# Editing a nanobody against gas vesicle protein GvpL/GvpF

The starting design was a nanobody that lay across helices and loops of its target, the gas vesicle protein GvpL/GvpF from Halobacteriales. All structures and binding effects here were computed, and none was measured.

Target sequence: MKLHVAGTTYTGAVVDLRTRNVDGRTIAASIRGQQSVPVVSCPGPPSVYAYAGHVHPSMGLRTRTALAAAARSRGYETPQDNAITECHAQLAELECSPPELPDPIDPVPESTIDGLQEAVATHRGRLTARQAVGADDGAVQAALRDAATELSERETRQAAARETRELRRERARAYRDTLEEQRRLTDELANLRRSARATLVDRCADTFARAIEAVPGPVPDDPFDADPVTAALAVLRVAKTPAPVVLETDRFRTPAAASDCLDAPVVRC

Starting nanobody: EVQLVESGGGLVQTGDSLRLSCAASGSYFYDYYMAWFRQAPGKQRELVARVLGVSNIKYADFAKVRFTISRDTAKQTVYLQMSSLRPEDTAVYYCAVLDEEATYWGQGTQVTVSS

In silico complex, binder last:
């Protein structure tokens, strides 16, 4: 590794910063690419570093999750991996925004349509009566045209109102169905992730148990009951560790002993 | 947390090659899945290829012969080498990173293959 801190450049597999009053959290964040300062030149870390890349006395650890990440750093895969990818693709395609709805159209009252239909029928009857006796029908023809035109305009608006209402209901139903599918896929994804984690943990359980015995600290009857610091050190021993691990613990006699135990570059803070 | 930037798309002719790149930044780890997806107009987004680490690779059936996914962990970059391009390969190509908690998507890069 190459590390630049407070104007000093450190190189090598082991860097001891205990005399420099440096926050190990900031160094770990730079190793993970979350910060540009302090400058650290090292290989990219695997995801297990999100859990155990900074070991300190007050840490917590989701041990099974961290061990699964350690397995991933070694290139292990699970039967669920393809299904996980497919769930993500399907979730990405769901349109979960509320739908764009056309503005509602006020319907024409049925009594208005009925009244216009009656007016048209009345004018037709009057027109027929005048034609039968040869009377002038110019005013009645004009009244019929006006009534028929208004009826046509009102019927067109009523049809548009019905079509718009139907479209609004269809879009609202489709949105609800999309939200239900999003929930189903989210639940399926959570189940697949739990199963994948269990598979990875089972693959590494024996190696992890041996690592618990090999790292400095208390050895519980059940390896998964180990304290967070012991568990983190054991997880790191299982993992592929090409990037530096930041240690704020007295568990090792020397930073060099830590590097040998973990097979990792070490920054001691 | 992870930011993705795709590049390398464009207009090409049938039979041409293109190389797409996706640069990752932020809380990126080399043991995440990285994947290429594509979405043609009016179609659903579909997997093209994915990689876990450097060597665990899967391709969609349409991509197996003509496309190659690769990863440069030092540059935090994934590539899609596309050969013998056809008009049906016209789509927006998306890079994705899958961690344990979430999926991160790039903005996409347009690939257009003319006859």
């Amino acid at each position: 590794m190459k590390l630049h801190v407070a104007g000093t450049t450190y190189t090598g597999a082991v860097v001891d910063l205990r005399t420099r009053n440096v926050d190990g959290r900031t160094i770990a964040a730079s190793i993970r690419g979350q910060q540009s300062v302090p400058v650290v030149s090292c290989p990219g870390p695997p995801s297990v570093y999100a859990y155990a890349g900074h070991v300190h006395p007050s840490m917590g650890l989701r041990t099974r999750t961290a061990l699964a990440a350690a397995a991933r750093s070694r290139g292990y895969e699970t039967p669920q991996d393809n299904a996980i990818t497919e769930c993500h693709a399907q979730l990405a395609e769901l349109e979960c925004s509320p739908p764009e709805l056309p503005d509602p159209i006020d319907p024409v009252p049925e009594s208005t349509i009925d009244g216009l239909q009656e007016a048209v029928a009345t004018h037709r009857g009057r027109l027929t009566a005048r034609q039968a006796v040869g009377a002038d029908d110019g005013a009645v023809q004009a009244a019929l045209r006006d009534a028929a035109t208004e009826l046509s305009e009102r019927e067109t608006r009523q049809a548009a109102a019905r079509e718009t209402r139907e479209l609004r209901r269809e879009r609202a139903r489709a949105y609800r169905d999309t939200l239900e599918e999003q929930r189903r896929l989210t639940d399926e994804l959570a189940n697949l992730r739990r199963s994948a984690r269990a598979t990875l943990v089972d693959r590494c359980a024996d190696t992890f148990a041996r690592a618990i015995e090999a790292v400095p600290g208390p050895v519980p009857d059940d390896p998964f009951d180990a304290d967070p610091v012991t568990a983190a050190l054991a997880v790191l021993r299982v993992a592929k560790t090409p990037a530096p691990v930041v240690l704020e613990t007295d568990r090792f006699r020397t930073p060099a002993a830590a590097s040998d135990c973990l097979d990792a570059p070490v920054v001691r803070c | 947390e992870v930011q993705l930037v795709e590049s390398g798309g464009g207009l090409v002719q049938t039979g041409d090659s293109l190389r797409l790149s996706c640069a990752a930044s932020g809380s990126y780890f080399y043991d995440y899945y990285m994947a290429w997806f594509r979405q043609a107009p009016g179609k659903q987004r579909e997997l093209v290829a994915r990689v876990l680490g450097v060597s665990n690779i899967k391709y969609a059936d349409f991509a197996k012969v003509r496309f190659t996914i690769s990863r440069d962990t030092a540059k935090q970059t994934v590539y899609l080498q596309m050969s013998s391009l056809r008009p049906e390969d016209t789509a927006v190509y998306y890079c994705a990173v899958l961690d344990e908690e979430a999926t991160y998507w790039g903005q996409g890069t347009q690939v257009t293959v003319s006859s």

Numbering runs sequentially along each chain, without an antibody scheme. The binder's CDR1 covered the target's P45, P46 and S47, while CDR2 reached target E77 and N82. CDR3 met target H88 and R193, and the framework lay along the target helix from T85 to E93.

## Step 1: Y32N, L98V

In the binder, Y32 rested on target S47, and L98 on target T85 and H88. Editing both left predicted binding essentially unchanged. N32 only grazed S47, and the shorter V98 kept H88 but lost T85, so the surrendered contacts seemed dispensable.

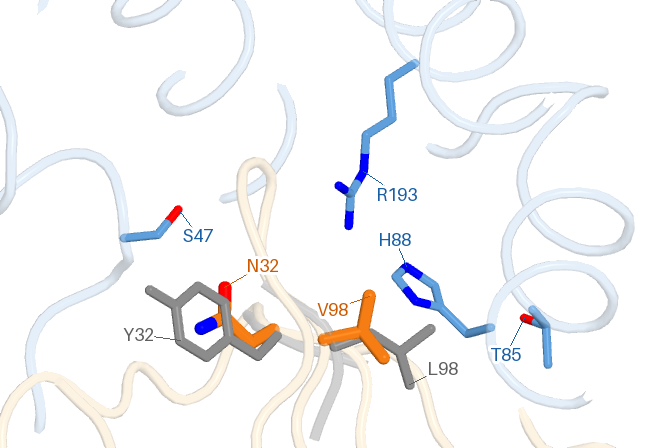
L98V and Y32N near target S47, T85 and H88, with old side chains gray, new ones orange and target residues blue. Only one of the repeated predictions is pictured each time, with dashes for its possible hydrogen bonds; only those that persist from model to model count as bonds in the text.

## Step 2: S27R, F29W, Y30F

Within CDR1, S27 hydrogen-bonded to target Q34, F29 nestled among target R32, P45, P46, S47 and A50, and Y30 covered target G44 to P46. The variant ranked about level with the start. Yet R27 barely reached the target and neither new ring held a steady contact, so the contacts did not explain the tie.

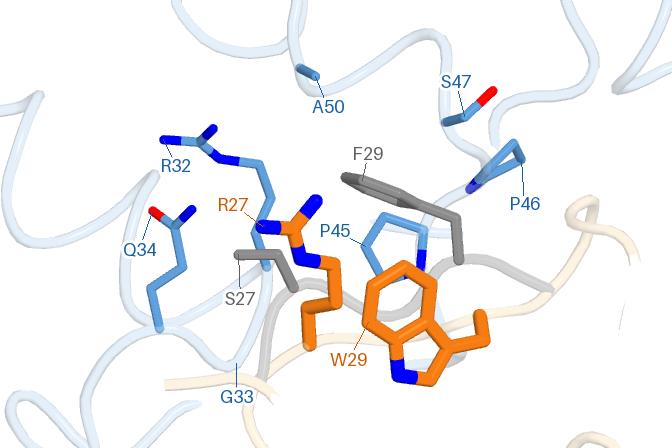
F29W and S27R near target R32, Q34, P45 and P46.

## Step 3: F29E, Y30M, A102Y

Both CDR1 rings over the target's prolines were replaced, along with CDR3's A102, which brushed target R193. The design was predicted to bind far worse, and could not be placed reliably. A charge beside nonpolar prolines may have been costly, though no edit was isolated.

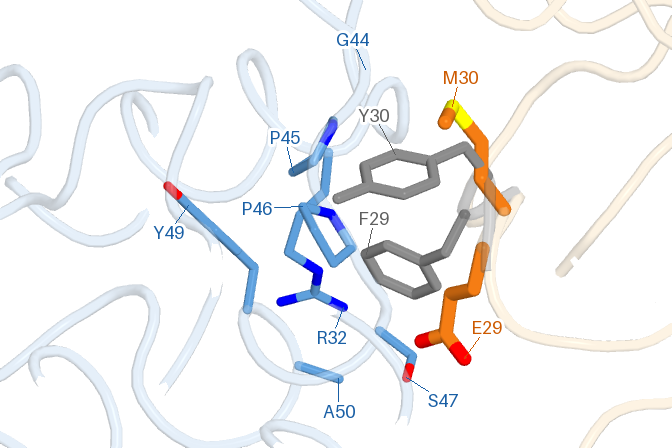
F29E and Y30M near target R32, P45 and P46.

## Step 4: F29V, Y33K, T103N

Besides F29 at the proline patch, this step changed Y33 and T103, which hydrogen-bonded to target D81 and H88 respectively. The calculation strongly disfavored it and found no dependable pose. Lysine might have paired with D81, but any such benefit did not rescue a combination that removed two rings.

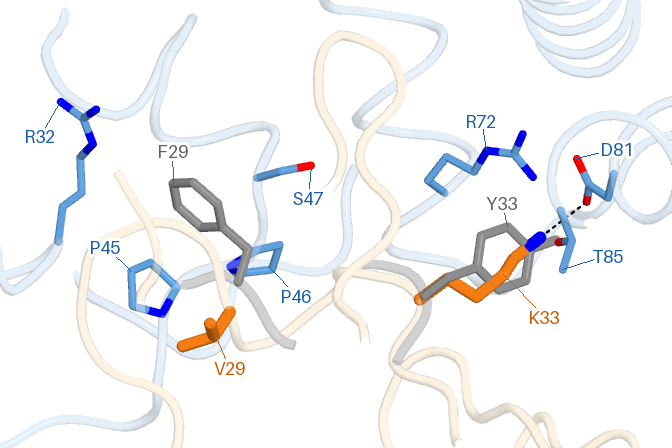
Y33K and F29V near target P45, P46 and D81.

## Step 5: S27W, D31L

Binder S27 had its bond to target Q34, and D31 hydrogen-bonded to the side chain and backbone of target S47. Predicted binding was sharply reduced, with the placement uncertain. Leucine's side chain cannot make those bonds, a plausible cause, although the bulky W27 may have contributed.

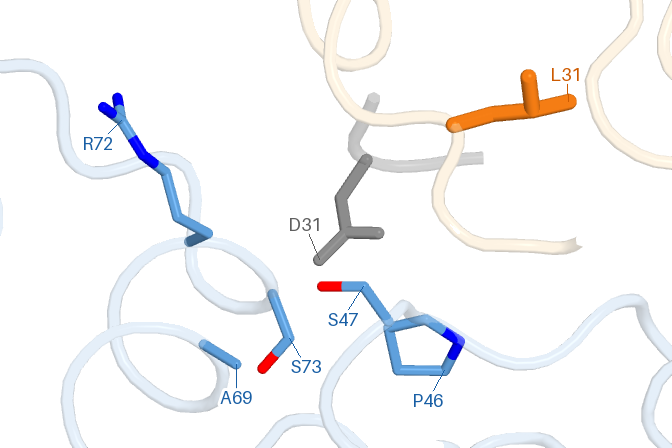
D31L, laid onto the earlier design's pose, near target P46, S47 and R72.

## Step 6: F29I, Y33H

The binder's F29, on the proline patch, and Y33, against target D81, both gave way to smaller residues. This design ranked lower and had no trustworthy pose. Isoleucine is nonpolar but lacks a flat face, so shape may have mattered.

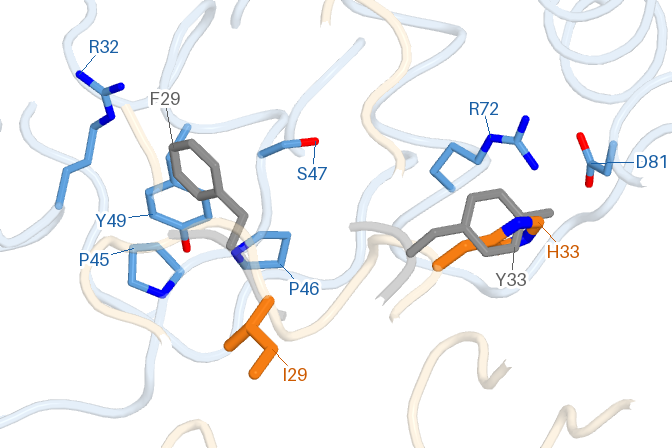
F29I and Y33H near target P45, P46 and D81.

## Step 7: S27F, R50T

These edits replaced the binder's hydrogen-bond partners for target Q34 and, in CDR2, target N82. They were expected to reduce affinity. The pose shifted: F27 skimmed target R32, T50 leaned on target T85, and binder Y33 no longer rested on D81. Threonine was probably too short to reach N82.

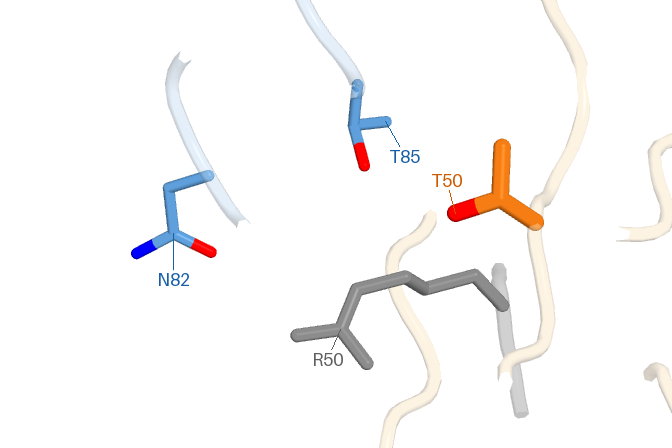
R50T near target N82 and T85.

## Step 8: I57T, K58Y, T103S

In CDR2, I57 had no steady partner and K58 scarcely reached target N82, while CDR3's T103 bonded to target H88. Predicted binding improved, and all three edits entered the working design. Y58 settled against N82, S103 still touched H88, and T57 stayed clear. Binder R50 also gained a salt bridge to target E77. The ring's broader surface may have helped, but the credit could not be divided.

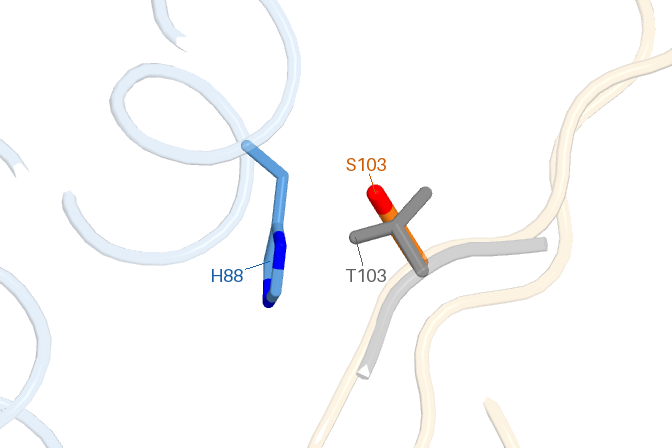
T103S beside target H88.

## Step 9: G26L, Y58V, S103Y

Binder G26 had no lasting contact, Y58 lay against target N82, and S103 against target H88. The variant ranked far below the working design, without a reliable pose. Valine may have fallen short of N82, or tyrosine may have crowded H88.

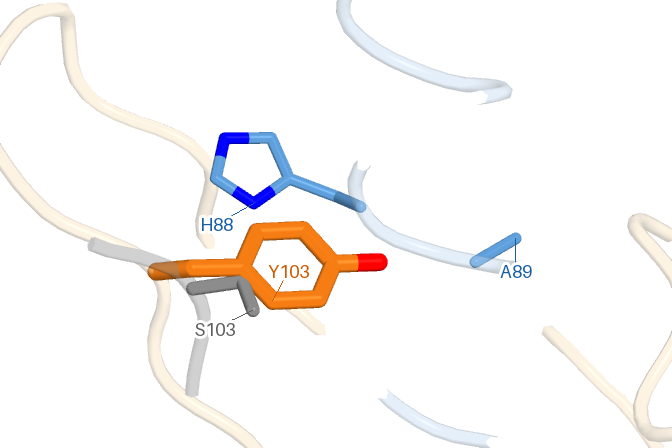
S103Y near target H88 and A89.

## Step 10: Y30H, N56H, L98S

Binder Y30 covered target G44 to P46, N56 bonded to the backbone of target G75, and L98 rested on target T85 and H88. The calculation strongly disfavored the edits. H30 kept only P46, H56 bonded to target E77, and S98 to H88 and R193. However, the pose moved and binder Y33 lost E77 and D81, so the new bonds apparently did not repay the disruption.

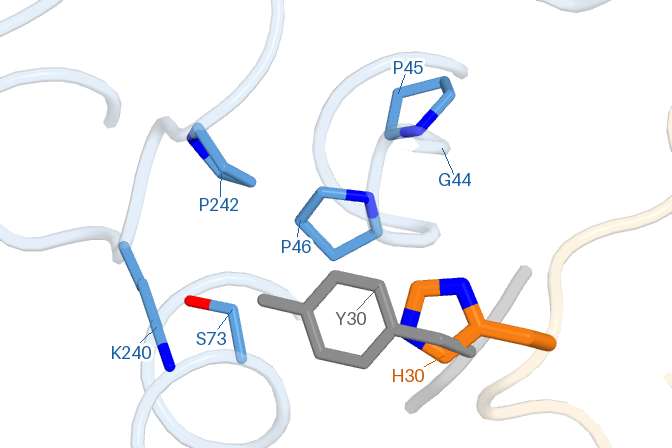
Y30H near target G44, P45 and P46.

## Step 11: F29Y, D99G

Binder F29 sat on the proline patch, and D99 bonded to target R193 through its backbone. The pair was predicted to bind better and joined the working design. Y29 kept most of the patch, G99 brushed target H88, and binder Y30 gained bonds to the backbone of target P45 and S73. Glycine's flexibility or a slight resettling of CDR1 could have been responsible.

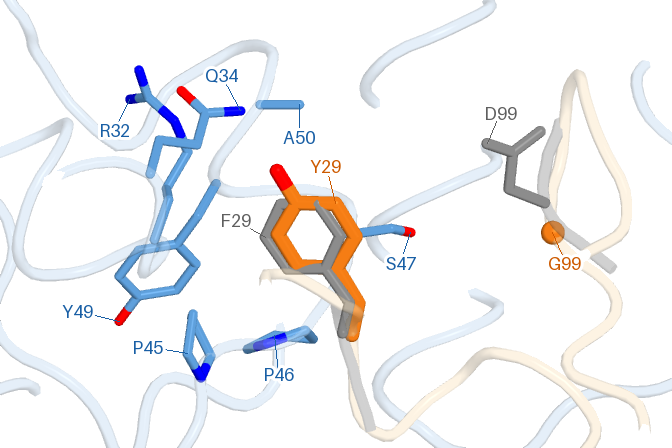
F29Y and D99G, with target R32, P45, P46 and S47.

## Step 12: Y29F, Y33F

Hydroxyls were removed from Y29, on the proline patch, and Y33, which bonded to target E77 and D81. The ranking hardly moved, and the working design stood. F29 covered the patch and F33 still rested on D81, suggesting that neither hydroxyl was essential.

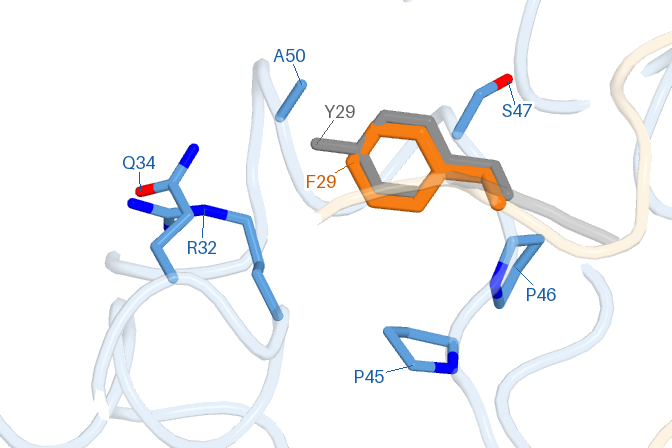
Y29F near target R32, P45, P46 and A50.

## Step 13: Y30S, L52G, A102S

Binder Y30 touched target P45, P46, S73 and P242, L52 lay on target G75 and E77, and A102 grazed target H88. The edits were expected to enhance affinity and were carried forward. S30 bonded to the backbone of target G44 and P45, G52 made no steady contact, and S102 still only grazed H88. Binder V54 met target R74, while N56 and Y58 gained bonds to target E77 and N82. Shedding bulk perhaps let the loops settle.

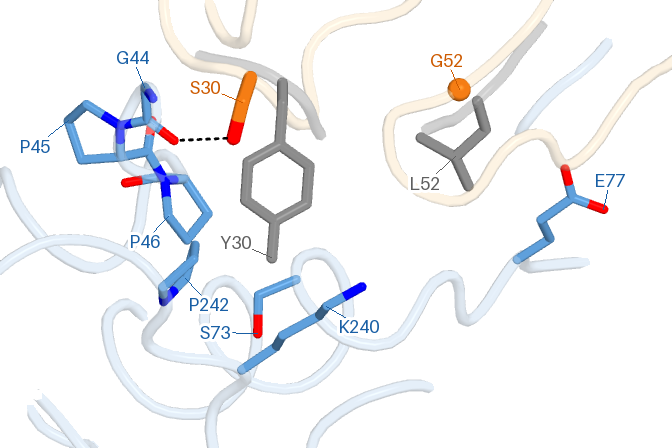
Y30S and L52G near target G44, P45 and E77.

## Step 14: Y29I, N56D, E101D

Binder Y29 spanned the proline patch, N56 bonded to target E77, and E101 lay against target R193. Predicted binding was greatly reduced. I29 retained only S47, and D56 put a negative charge beside E77. Lost packing and repulsion probably outweighed the salt bridge D101 made with R193.

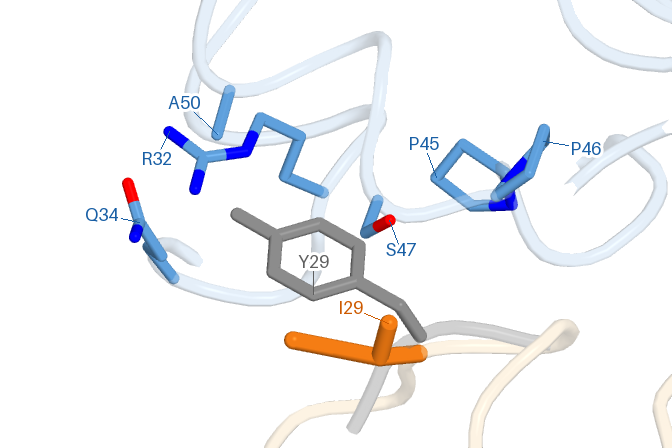
Y29I near target R32, P45, P46 and S47.

## Step 15: Y58M, E100A, S103T

Binder Y58 rested on and bonded to target N82, E100's backbone bonded to target R193, and S103 touched target H88. This combination ranked lower. A100 kept the backbone bond and T103 added one to H88, but M58 hardly reached N82, making the missing tyrosine the likeliest cause.

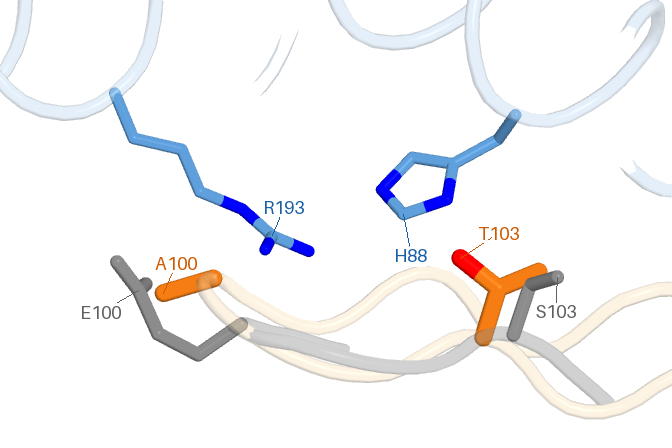
E100A and S103T near target H88 and R193.

## Step 16: Y29H, S30W, R50Y

Binder Y29 covered the proline patch, S30 bonded to the adjoining target backbone, and R50 to target N82. The variant was predicted to bind much worse. H29 lost target R32 and A50, and W30 spread toward target S73 and K240 but dropped the bonds to P45. Y50 kept N82, while binder Y33 lost target E77. The added bulk may have unsettled both loops.

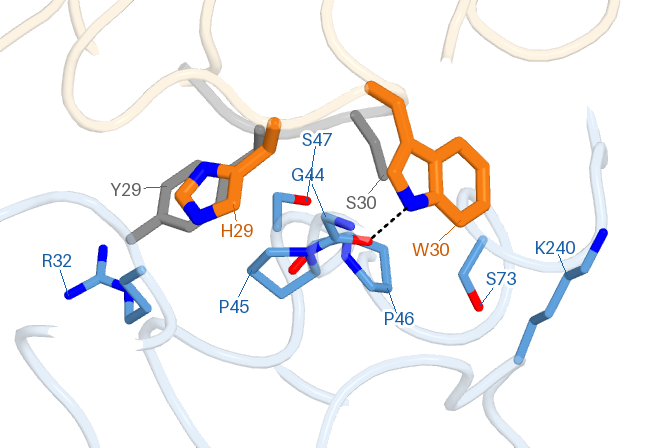
Y29H and S30W near target R32, P45, P46 and K240.

## The final design and what this target wants

The best design came from step 13. It carried F29Y, Y30S, L52G, I57T, K58Y, D99G, A102S and T103S, had a confidently modelled interface, and ranked far higher than the start.

Final nanobody: EVQLVESGGGLVQTGDSLRLSCAASGSYYSDYYMAWFRQAPGKQRELVARVGGVSNTYYADFAKVRFTISRDTAKQTVYLQMSSLRPEDTAVYYCAVLGEESSYWGQGTQVTVSS

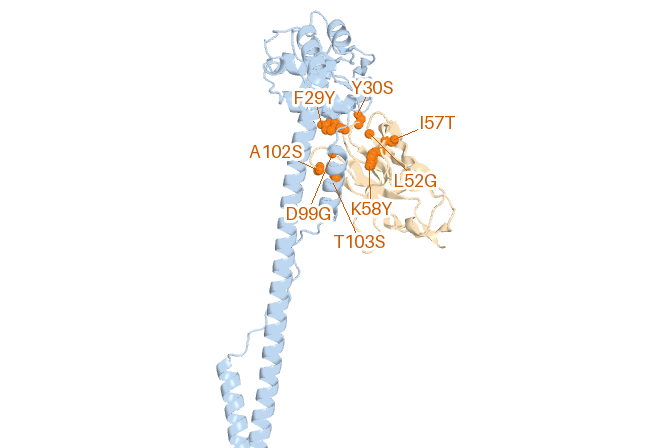
The final complex, with the target pale blue, the binder pale orange and side chains that differ from the start as orange spheres.

Because edits came in groups, these preferences are inferences. In CDR1, the predictions favored phenylalanine or tyrosine at 29 over the target's prolines, serine at 30 and aspartate at 31 for hydrogen bonds along target G44 to S47, and tyrosine or phenylalanine at 33.

In CDR2, they favored R50 and Y58 facing target N82, a neutral N56 beside target E77, and glycine at 52. In CDR3, they favored leucine or valine at 98 and small residues at 99 and 103 around target H88. The framework's F37, Q39, R45, L47 and W105 lined the target helix from T85 to E93, but were never edited.

The calculation disfavored designs with an aliphatic, acidic or histidine residue at 29, leucine at 31, a negative charge beside target E77, or valine or methionine at 58. Extra contacts alone did not ensure better predicted binding.